The target is a PAS domain-containing protein from an Anaerolineae bacterium.

Target sequence: MTHKADLLTSFFDNADAVMYMKDGQGHFIMVNRRAAELAGLSQEELVGKTSYDLVPKDEADRVSAVDQKVRETRAPLNFKDKLTLPSGEVTLLDHKFPVSIDGYPNAIGGIAIVISE

Starting antibody Fv, with the heavy chain (HC) and light chain (LC) each numbered sequentially: VH: QVQLVQSGGEVKKPGASVKVSCKASGYDITDFAISWVRQAPGQGLEWMGWINPKNGETNYEQKFQGRVTMTTDTSTGTAYMELRSLTSDDTAVYYCARQRFRIRKSNNLSPLAVWGQGTTVTVSS VL: DIQLTQSPDSLAVSLGERATINCKSSQSLYNSKQRRNYLAWYQQKPGQPPKLLIYWASNRQSGVPDRFSGSGSGTDFTLTISSLQAEDVAVYYCQQSLELPLTFGGGTKVDIK

In silico complex, binder last:
């Protein structure tokens, strides 16, 4: 465990922005503290979940379609979405982007800001 | 790992009280409500009430109102359930259980995803 | 209070065959704001705490095998075990979380025939 890894982890987990990474099948593989708070789970519990575990099917289908567009175009995009989370409705401005990482083909990352809740 | 570990079994006489502890680990206890559920021998599950550890708010099932007190100690991450004026009908296994979803602004009810191992309370006359 | 009625009280099913458990609610469990049915299913083996299998009527909890599925809406719900395994011998409970007090069904005991 390096000092740089500790600094990055602290930055990641103290940001007010939602930050995450998904595999090619939509499973969360890395999430920050804010992402877990928004999803209504602990970070440990959120890893391995998909949007279908968190929001109604129609919303999860929409999120998956946008994720797939990022994978297909290999280009970032911005997406404003309203999601029905377990404890309430939120509106997110989500910046999604492709991630190249060994062992996770078609991975994507995202940074999102809550603009109403 | 998220887990709940309960205090050991107890044998009580009618009229006594019992206080069962439930130690939470792997998460911030103030983020999730804790329910208490009991199960008499050979019987189904019976919800007793819950507590919001952040503000101490409780809601008790009517049959236990006046006999039960649920509290938390957030400094130790421990929830407690005290049941008073015991009778033989109170012989059961008592579970603490954490709701699946984080508490938000309003009282959001949830299924119970994390369960303690159970505490057997035997009331013998 | 919302009452949940499970049927049957018990059933015996051959290994590899389908087991079907029903839960009927005295009132609708659909929450229109959340657009979900607030019905859960639990498995309980002897000497163990209950284990959450299904939440929101049809969502499988992490670590639960694919052979478990939930369906239904409103007042009528079903838990299906598509191919019964020996380790599935247990009592199964439905539970509503739409309103307080939280209530459970009476349970369904599943055994191997």
């Amino acid at each position: 465990m390096t000092h740089k890894a500790d600094l990055l982890t602290s930055f990641f987990d103290n940001a007010d922005a939602v930050m995450y990474m998904k595999d090619g099948q939509g499973h969360f593989i890395m999430v920050n503290r804010r992402a877990a708070e928004l999803a209504g789970l602990s970070q440990e519990e959120l890893v391995g979940k998909t949007s279908y575990d968190l929001v109604p099917k129609d919303e999860a289908d929409r999120v998956s379609a946008v994720d797939q567009k990022v994978r297909e175009t290999r280009a970032p995009l911005n997406f404003k979405d309203k999601l029905t989370l377990p404890s309430g409705e939120v509106t997110l401005l989500d910046h999604k982007f492709p991630v190249s990482i060994d062992g996770y083909p078609n991975a994507i990352g995202g940074i999102a800001i809550v603009i109403s809740e | 790992q998220v887990q709940l570990v309960q205090s050991g079994g107890e044998v009580k006489k009618p009229g006594a009280s019992v206080k069962v502890s439930c130690k939470a680990s792997g998460y911030d206890i103030t983020d999730f409500a804790i329910s208490w559920v009991r199960q008499a021998p050979g019987q189904g599950l019976e919800w007793m009430g819950w507590i919001n550890p952040k503000n101490g708010e409780t809601n008790y099932e009517q049959k236990f109102q006046g006999r039960v007190t649920m509290t938390t100690d957030t400094s130790t991450g421990t929830a407690y359930m005290e049941l008073r004026s015991l009778t033989s009908d109170d012989t059961a296994v008592y579970y603490c259980a954490r709701q699946r979803f984080r508490i938000r602004k309003s009282n959001n009810l949830s299924p119970l995803a994390v369960w303690g191992q159970g505490t057997t309370v035997t009331v013998s006359s | 209070d919302i009452q949940l009625t499970q049927s049957p009280d018990s059933l015996a099913v051959s290994l590899g065959e389908r087991a079907t458990i029903n839960c009927k609610s005295s009132q609708s469990l659909y929450n229109s704001k959340q657009r979900r049915n607030y019905l859960a299913w639990y498995q309980q083996k002897p000497g163990q705490p209950p284990k959450l299998l299904i939440y929101w009527a049809s969502n499988r909890q992490s670590g639960v095998p694919d052979r478990f599925s939930g369906s239904g809406s409103g007042t009528d719900f079903t838990l299906t075990i598509s191919s019964l395994q020996a380790e599935d011998v247990a009592v199964y409970y439905c539970q509503q979380s739409l309103e307080l007090p939280l209530t459970f069904g009476g349970g369904t005991k599943v055994d191997i025939k």

All structures and binding outcomes here come from computation, not experiment.

## Design 1

Q: HC Arg102 lies against target Glu37 and Gly40 and hydrogen-bonds to the Gly40 and Leu41 backbone. LC Arg35 rests on target Pro56 and forms salt bridges with Asp58 and Glu59. What do HC Arg102→Asp and LC Arg35→Asp do?

A: They are predicted to impair binding severely, and no reliable pose emerges. Both put negative charge near acidic target residues, so repulsion is a likely cause.

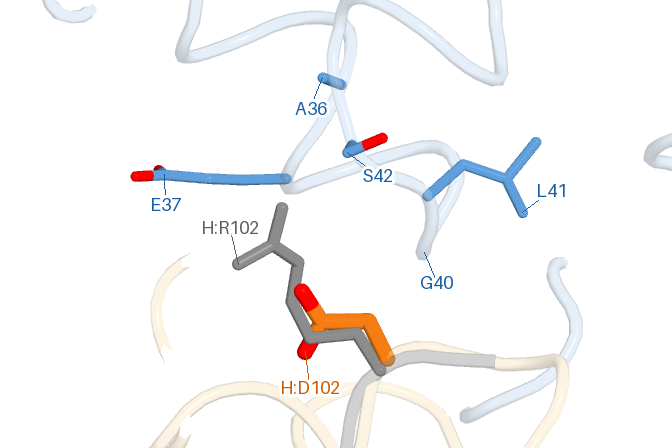
HC Arg102→Asp, old side chain in gray and new in orange, with target Glu37, Gly40 and Leu41 in blue. The close-ups each come from a single predicted structure, whose polar contacts are dashed; the text goes by what most predictions agree on, which may be fewer bonds.

## Design 2

Q: LC Gln34 hydrogen-bonds to the backbone of target Leu85, while LC Arg35 pairs with target Asp58 and Glu59. How do LC Gln34→Leu and LC Arg35→Lys fare?

A: The pair is predicted to diminish binding, and the new contacts are uncertain. Leucine's side chain cannot hydrogen-bond, and lysine, though positive, may bridge the acids less well than arginine.

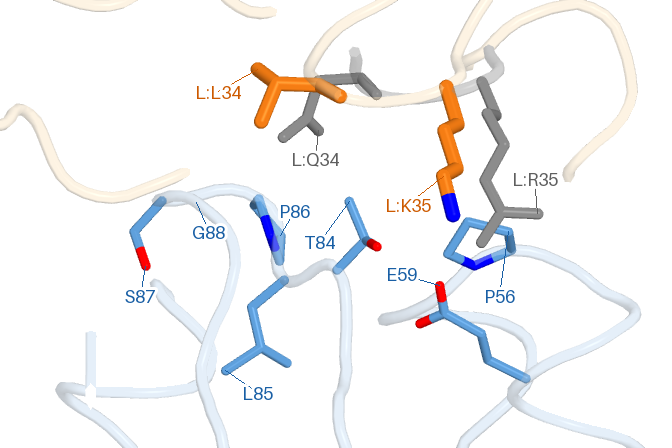
LC Gln34→Leu and LC Arg35→Lys, with target Pro56, Glu59 and Leu85.

## Design 3

Q: What follows from HC Phe32→Leu and HC Arg102→Tyr, where the phenylalanine touches target Leu41 and the arginine hydrogen-bonds to that residue's backbone?

A: These substitutions are predicted to destabilize the complex greatly. No dependable structure results, but leucine may cover target Leu41 less fully, and a rigid tyrosine may not reproduce arginine's polar contacts.

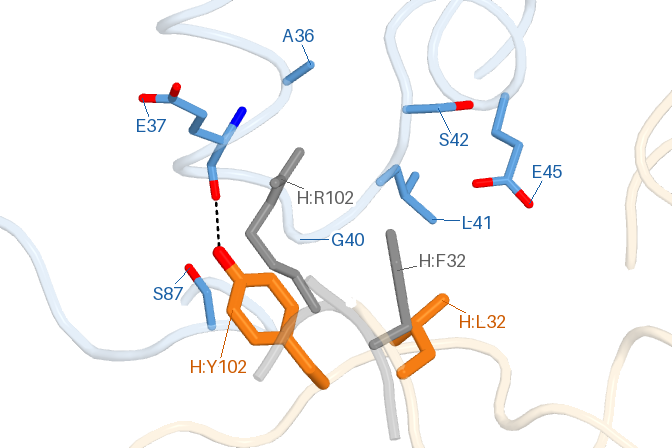
HC Phe32→Leu and HC Arg102→Tyr near target Glu37, Gly40 and Leu41.

## Design 4

Q: LC Arg36 hydrogen-bonds to the backbone of target Leu54 and Thr84 and, like the salt-bridging LC Arg35, leans on target Pro56. What about LC Arg35→Lys with LC Arg36→Ile?

A: The combination is predicted to be deleterious, with no clear binding mode. Isoleucine has no side-chain donor for the target backbone, which may compound any cost of the lysine.

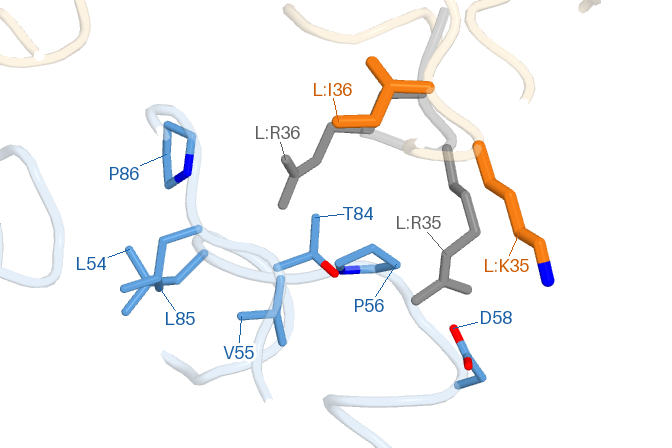
LC Arg35→Lys and LC Arg36→Ile, with target Leu54, Pro56, Asp58 and Thr84.

## Design 5

Q: HC Phe32 contacts target Leu41, and LC Arg35 engages target Asp58 and Glu59. What happens with HC Phe32→Leu and LC Arg35→Asn?

A: Binding is predicted to diminish sharply, and the antibody cannot be placed reliably. Neutral asparagine cannot form salt bridges, and leucine offers less surface, so either could contribute.

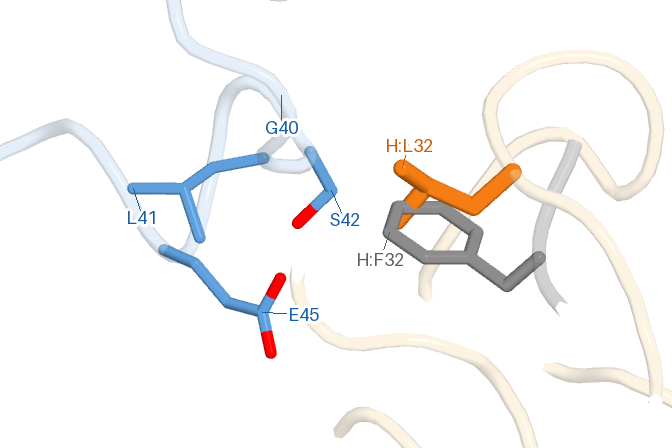
HC Phe32→Leu beside target Leu41 and Ser42.

## Design 6

Q: HC Arg104 touches and hydrogen-bonds to target Ser87 and forms a salt bridge with Glu117. LC Arg36 bonds to the target backbone. How does the complex respond to HC Arg104→Ala and LC Arg36→Ser?

A: It is predicted to be strongly destabilized, and its geometry is unresolved. Both replacements are probably too short to reach the arginines' partners.

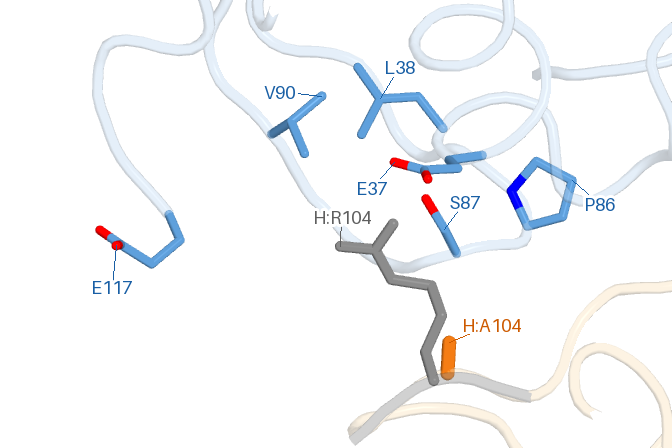
HC Arg104→Ala, with target Pro86, Ser87 and Glu117.

## Design 7

Q: HC Phe101 sits against target Leu41 and Pro86, whereas HC Leu109 makes no lasting target contact. What do HC Phe101→Trp and HC Leu109→Ala, both in CDR-H3, do?

A: They are predicted to improve binding, and this design replaces the starting antibody as the running best. Tryptophan keeps the same partners. HC Phe32 gains contact with target Ser42, and HC Arg102 now touches target Leu41 and bonds to the Ala36 backbone, although HC Arg104 loses its hydrogen bond to target Ser87. The larger ring may fill this hydrophobic patch better, but an effect of alanine on the loop cannot be excluded.

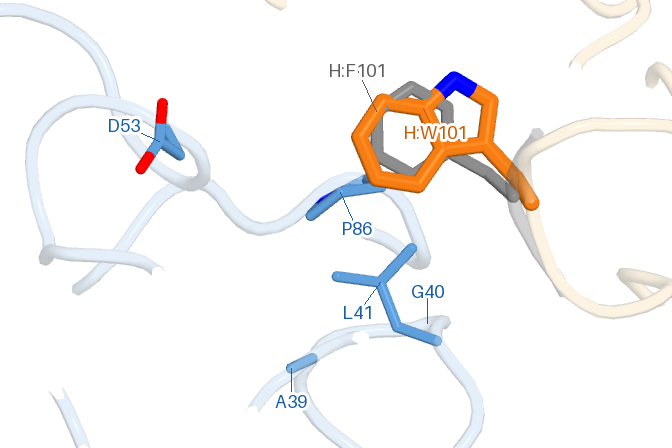
HC Phe101→Trp beside target Leu41 and Pro86.

## Design 8

Q: LC Gln34 hydrogen-bonds to the target backbone at Leu85, and LC Arg36 at Leu54 and Thr84. What comes of LC Gln34→Lys and LC Arg36→Ser?

A: Relative to the running best, they are predicted to be highly deleterious. No trustworthy pose is found. Serine probably falls short of the backbone, and a positive charge next door apparently does not compensate.

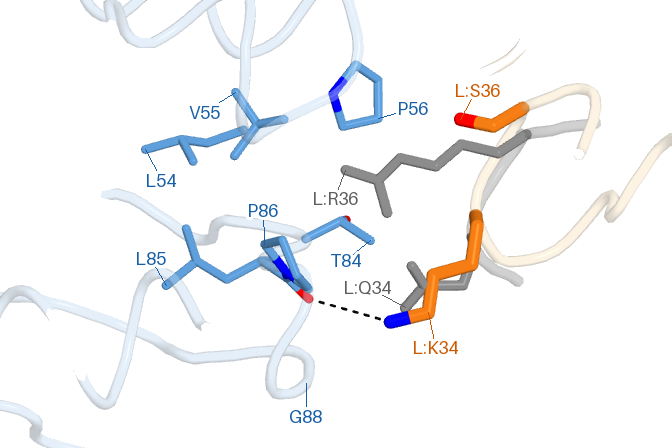
LC Gln34→Lys and LC Arg36→Ser, with target Leu54, Thr84 and Leu85.

## Design 9

Q: HC Arg102 lies along target Glu37, Gly40 and Leu41, bonding to the backbone of Ala36, Gly40 and Leu41. LC Arg60 only grazes target Asp53. How do HC Arg102→Leu and LC Arg60→Lys fare?

A: They are predicted to impair binding. Leucine preserves the packing and the main-chain bond to target Gly40, but not the bonds to Ala36 and Leu41. HC Phe32 also loses contact with target Leu41 and Ser42, and HC Gln1 its hydrogen bond to target Glu44. This suggests that packing alone cannot replace arginine's polar tip, though the LC substitution may contribute.

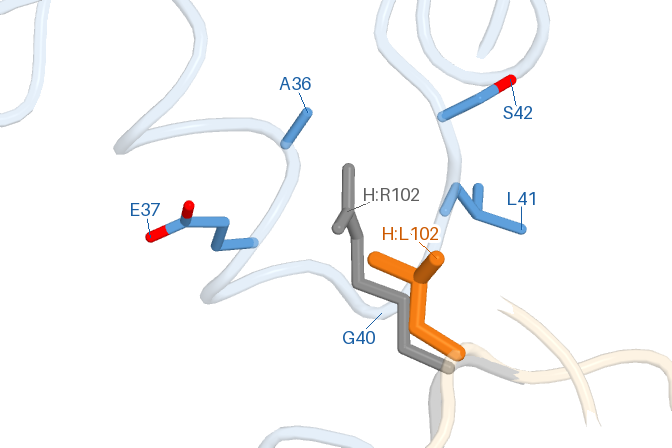
HC Arg102→Leu near target Ala36, Glu37, Gly40 and Leu41.

## Design 10

Q: HC Arg102 bonds to the target backbone around Gly40, and LC Asn59 does so at Tyr52. What is the effect of HC Arg102→His with LC Asn59→Asp?

A: Binding is predicted to be greatly impaired, leaving the pose in doubt. Histidine lacks arginine's reach, and aspartate lacks asparagine's amide donor, so both sites may lose hydrogen bonds.

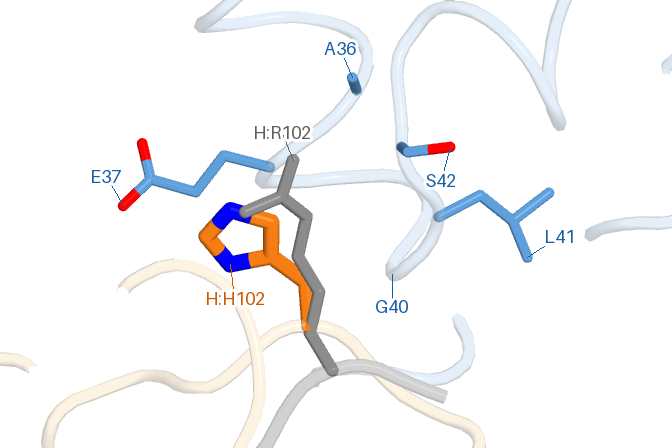
HC Arg102→His, with target Ala36, Gly40 and Leu41.

## Design 11

Q: HC Arg100 brushes target Gly40, Leu41 and Lys49, while HC Trp101 covers target Leu41 and Pro86. What if they undergo HC Arg100→Tyr and HC Trp101→Ile?

A: The change is predicted to destabilize the complex severely, and no convincing arrangement emerges. Isoleucine probably cannot span the patch as a flat ring does; tyrosine's share is unknown.

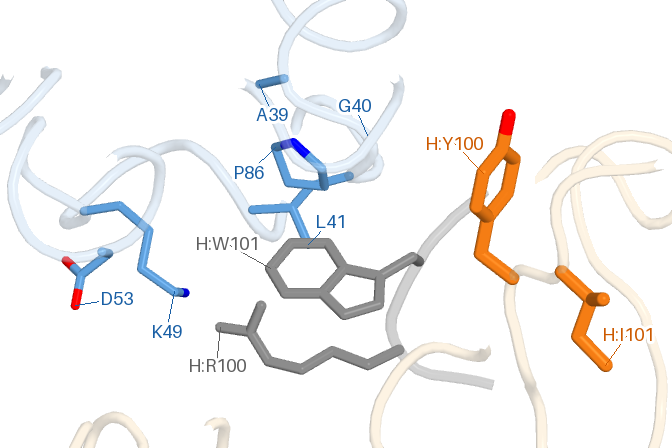
HC Arg100→Tyr and HC Trp101→Ile near target Leu41, Lys49 and Pro86.

## Design 12

Q: HC Gly26 scarcely meets target Glu44, while LC Trp56 presses against target Leu54 and Pro86. What do HC Gly26→His and LC Trp56→Leu bring?

A: They are predicted to diminish binding steeply. The contacts cannot be assigned, but lost aromatic packing is a plausible cause, as is strain from replacing a flexible glycine.

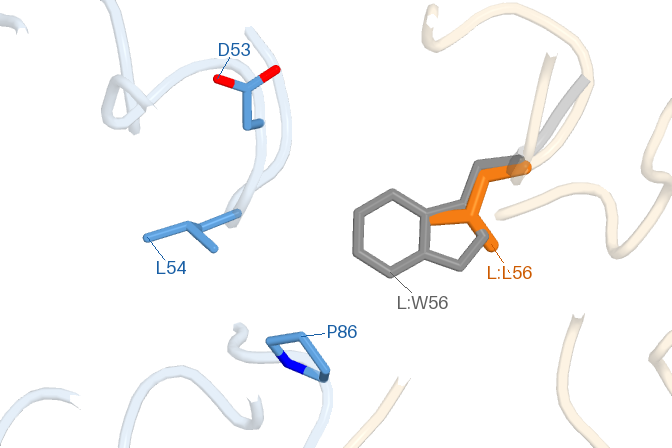
LC Trp56→Leu beside target Asp53, Leu54 and Pro86.

## Design 13

Q: HC Trp101 rests on target Leu41 and Pro86, and HC Arg102 bonds to the nearby target backbone. How do HC Trp101→Ile and HC Arg102→Ser compare?

A: This pair is predicted to be strongly deleterious, with no settled pose. Shrinking both neighbors likely removes hydrophobic contact and hydrogen bonds together.

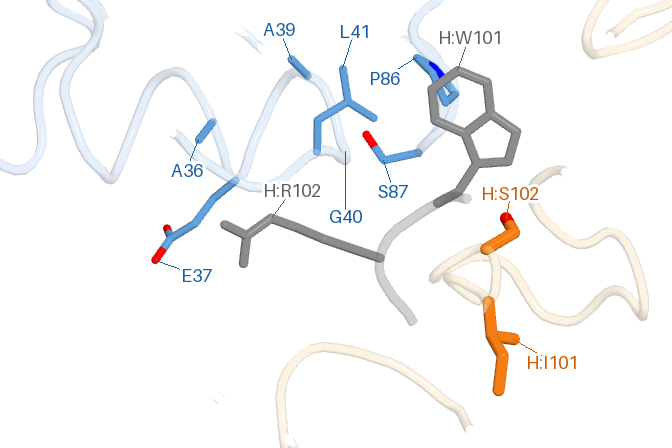
HC Trp101→Ile and HC Arg102→Ser, with target Gly40, Leu41 and Pro86.

## Design 14

Q: HC Arg100 lightly contacts target Gly40, Leu41 and Lys49, and HC Arg104 lies against target Ser87. What results from HC Arg100→Lys and HC Arg104→Lys?

A: They are predicted to boost binding greatly, and both join the running best. HC Lys100 skims target Gly40 and Leu41 but no longer Lys49, HC Lys104 just reaches target Pro86, and LC Gln34 loses its bond to target Leu85. Repulsion from target Lys49 may ease, but the contacts do not explain so large a gain.

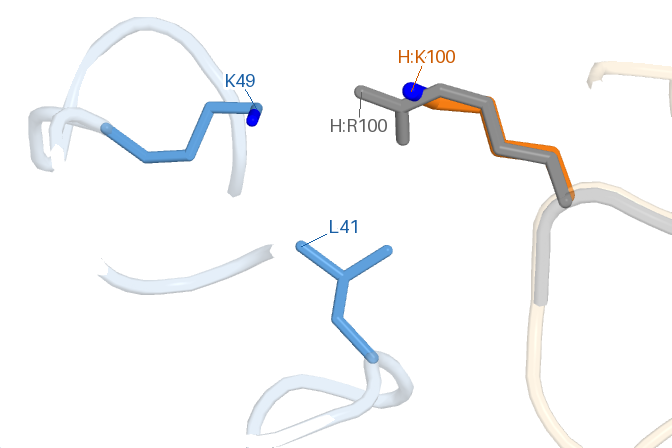
HC Arg100→Lys near target Leu41 and Lys49.

## Design 15

Q: Salt bridges link HC Arg98 to target Glu45, and LC Arg35 to target Asp58 and Glu59. What happens with HC Arg98→Tyr and LC Arg35→Asp?

A: The complex is predicted to be heavily destabilized, and its structure is uncertain. Removing one positive charge and reversing another probably spoils the match to these acids.

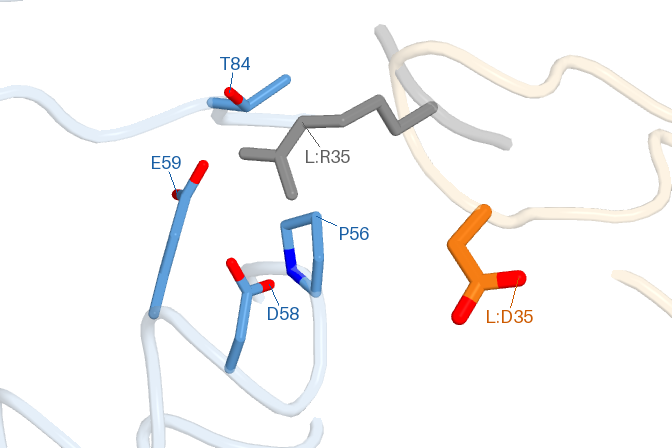
LC Arg35→Asp, with target Pro56, Asp58 and Glu59.

## Design 16

Q: HC Trp101 now spans target Leu41, Leu54 and Pro86. LC Arg36 touches target Thr84 and bonds to the backbone there and at Leu54. What about HC Trp101→Ile with LC Arg36→Leu?

A: Together they are predicted to impair binding severely, yielding no credible pose. These aliphatic side chains likely replace neither the ring's breadth nor arginine's hydrogen bonds.

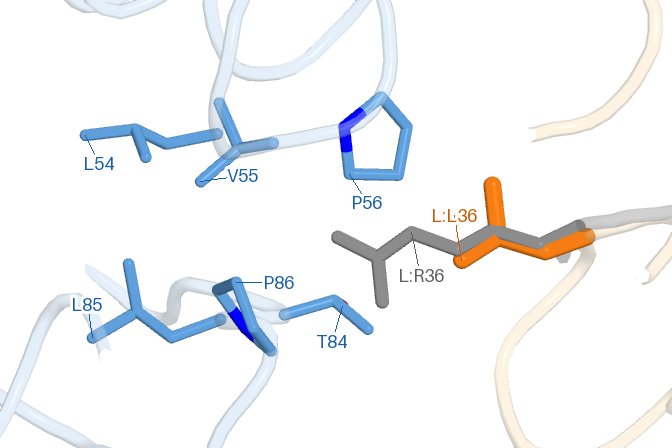
LC Arg36→Leu beside target Leu54, Pro56 and Thr84.

## Design 17

Q: HC Phe32 lies on target Leu41 and Ser42, while HC Pro111 has no persistent target contact. How do HC Phe32→Trp and HC Pro111→Ala fare?

A: They are predicted to be beneficial and enter the running best. Tryptophan keeps the same partners, LC Gln34 regains its bond to the target Leu85 backbone, and LC Arg36 again meets target Pro56. A broader ring may pack better, or alanine may let CDR-H3 settle differently.

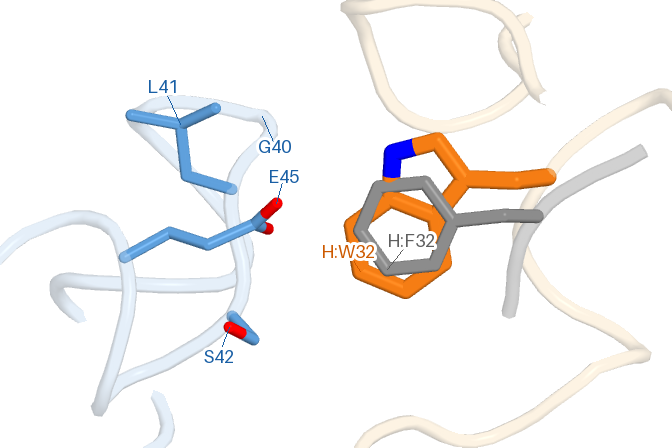
HC Phe32→Trp near target Leu41, Ser42 and Glu45.

## What the target wants

Design 17 is the overall best, predicted to bind far better than the start. It carries HC Phe32→Trp, Arg100→Lys, Phe101→Trp, Arg104→Lys, Leu109→Ala and Pro111→Ala, with the LC unchanged.

Final sequence: VH: QVQLVQSGGEVKKPGASVKVSCKASGYDITDWAISWVRQAPGQGLEWMGWINPKNGETNYEQKFQGRVTMTTDTSTGTAYMELRSLTSDDTAVYYCARQKWRIKKSNNASALAVWGQGTTVTVSS VL: DIQLTQSPDSLAVSLGERATINCKSSQSLYNSKQRRNYLAWYQQKPGQPPKLLIYWASNRQSGVPDRFSGSGSGTDFTLTISSLQAEDVAVYYCQQSLELPLTFGGGTKVDIK

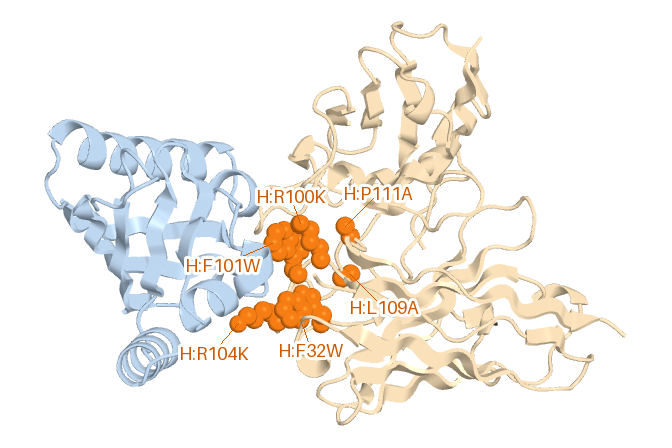
The final complex, with the target pale blue, the antibody pale orange and the substituted side chains as orange spheres.

The predictions favor broad aromatic side chains over target Leu41, Leu54 and Pro86, supplied by HC Trp32, HC Trp101 and LC Trp56. They favor positive charge opposite the acids: HC Arg98 at target Glu45, and LC Arg35 at target Asp58 and Glu59. Exposed target backbone suits hydrogen-bond donors, namely the long HC Arg102 and LC Arg36 and the amides of LC Gln34 and Asn59. At the lighter contacts of HC positions 100 and 104, a lysine pair is preferred to arginines.

Because every substitution comes paired, individual roles remain inferences. With that caution, the predictions argue against trading the interface rings for aliphatic residues, placing negative charge near the target's acids, or replacing HC Arg102, LC Arg35 or LC Arg36 with shorter or uncharged side chains.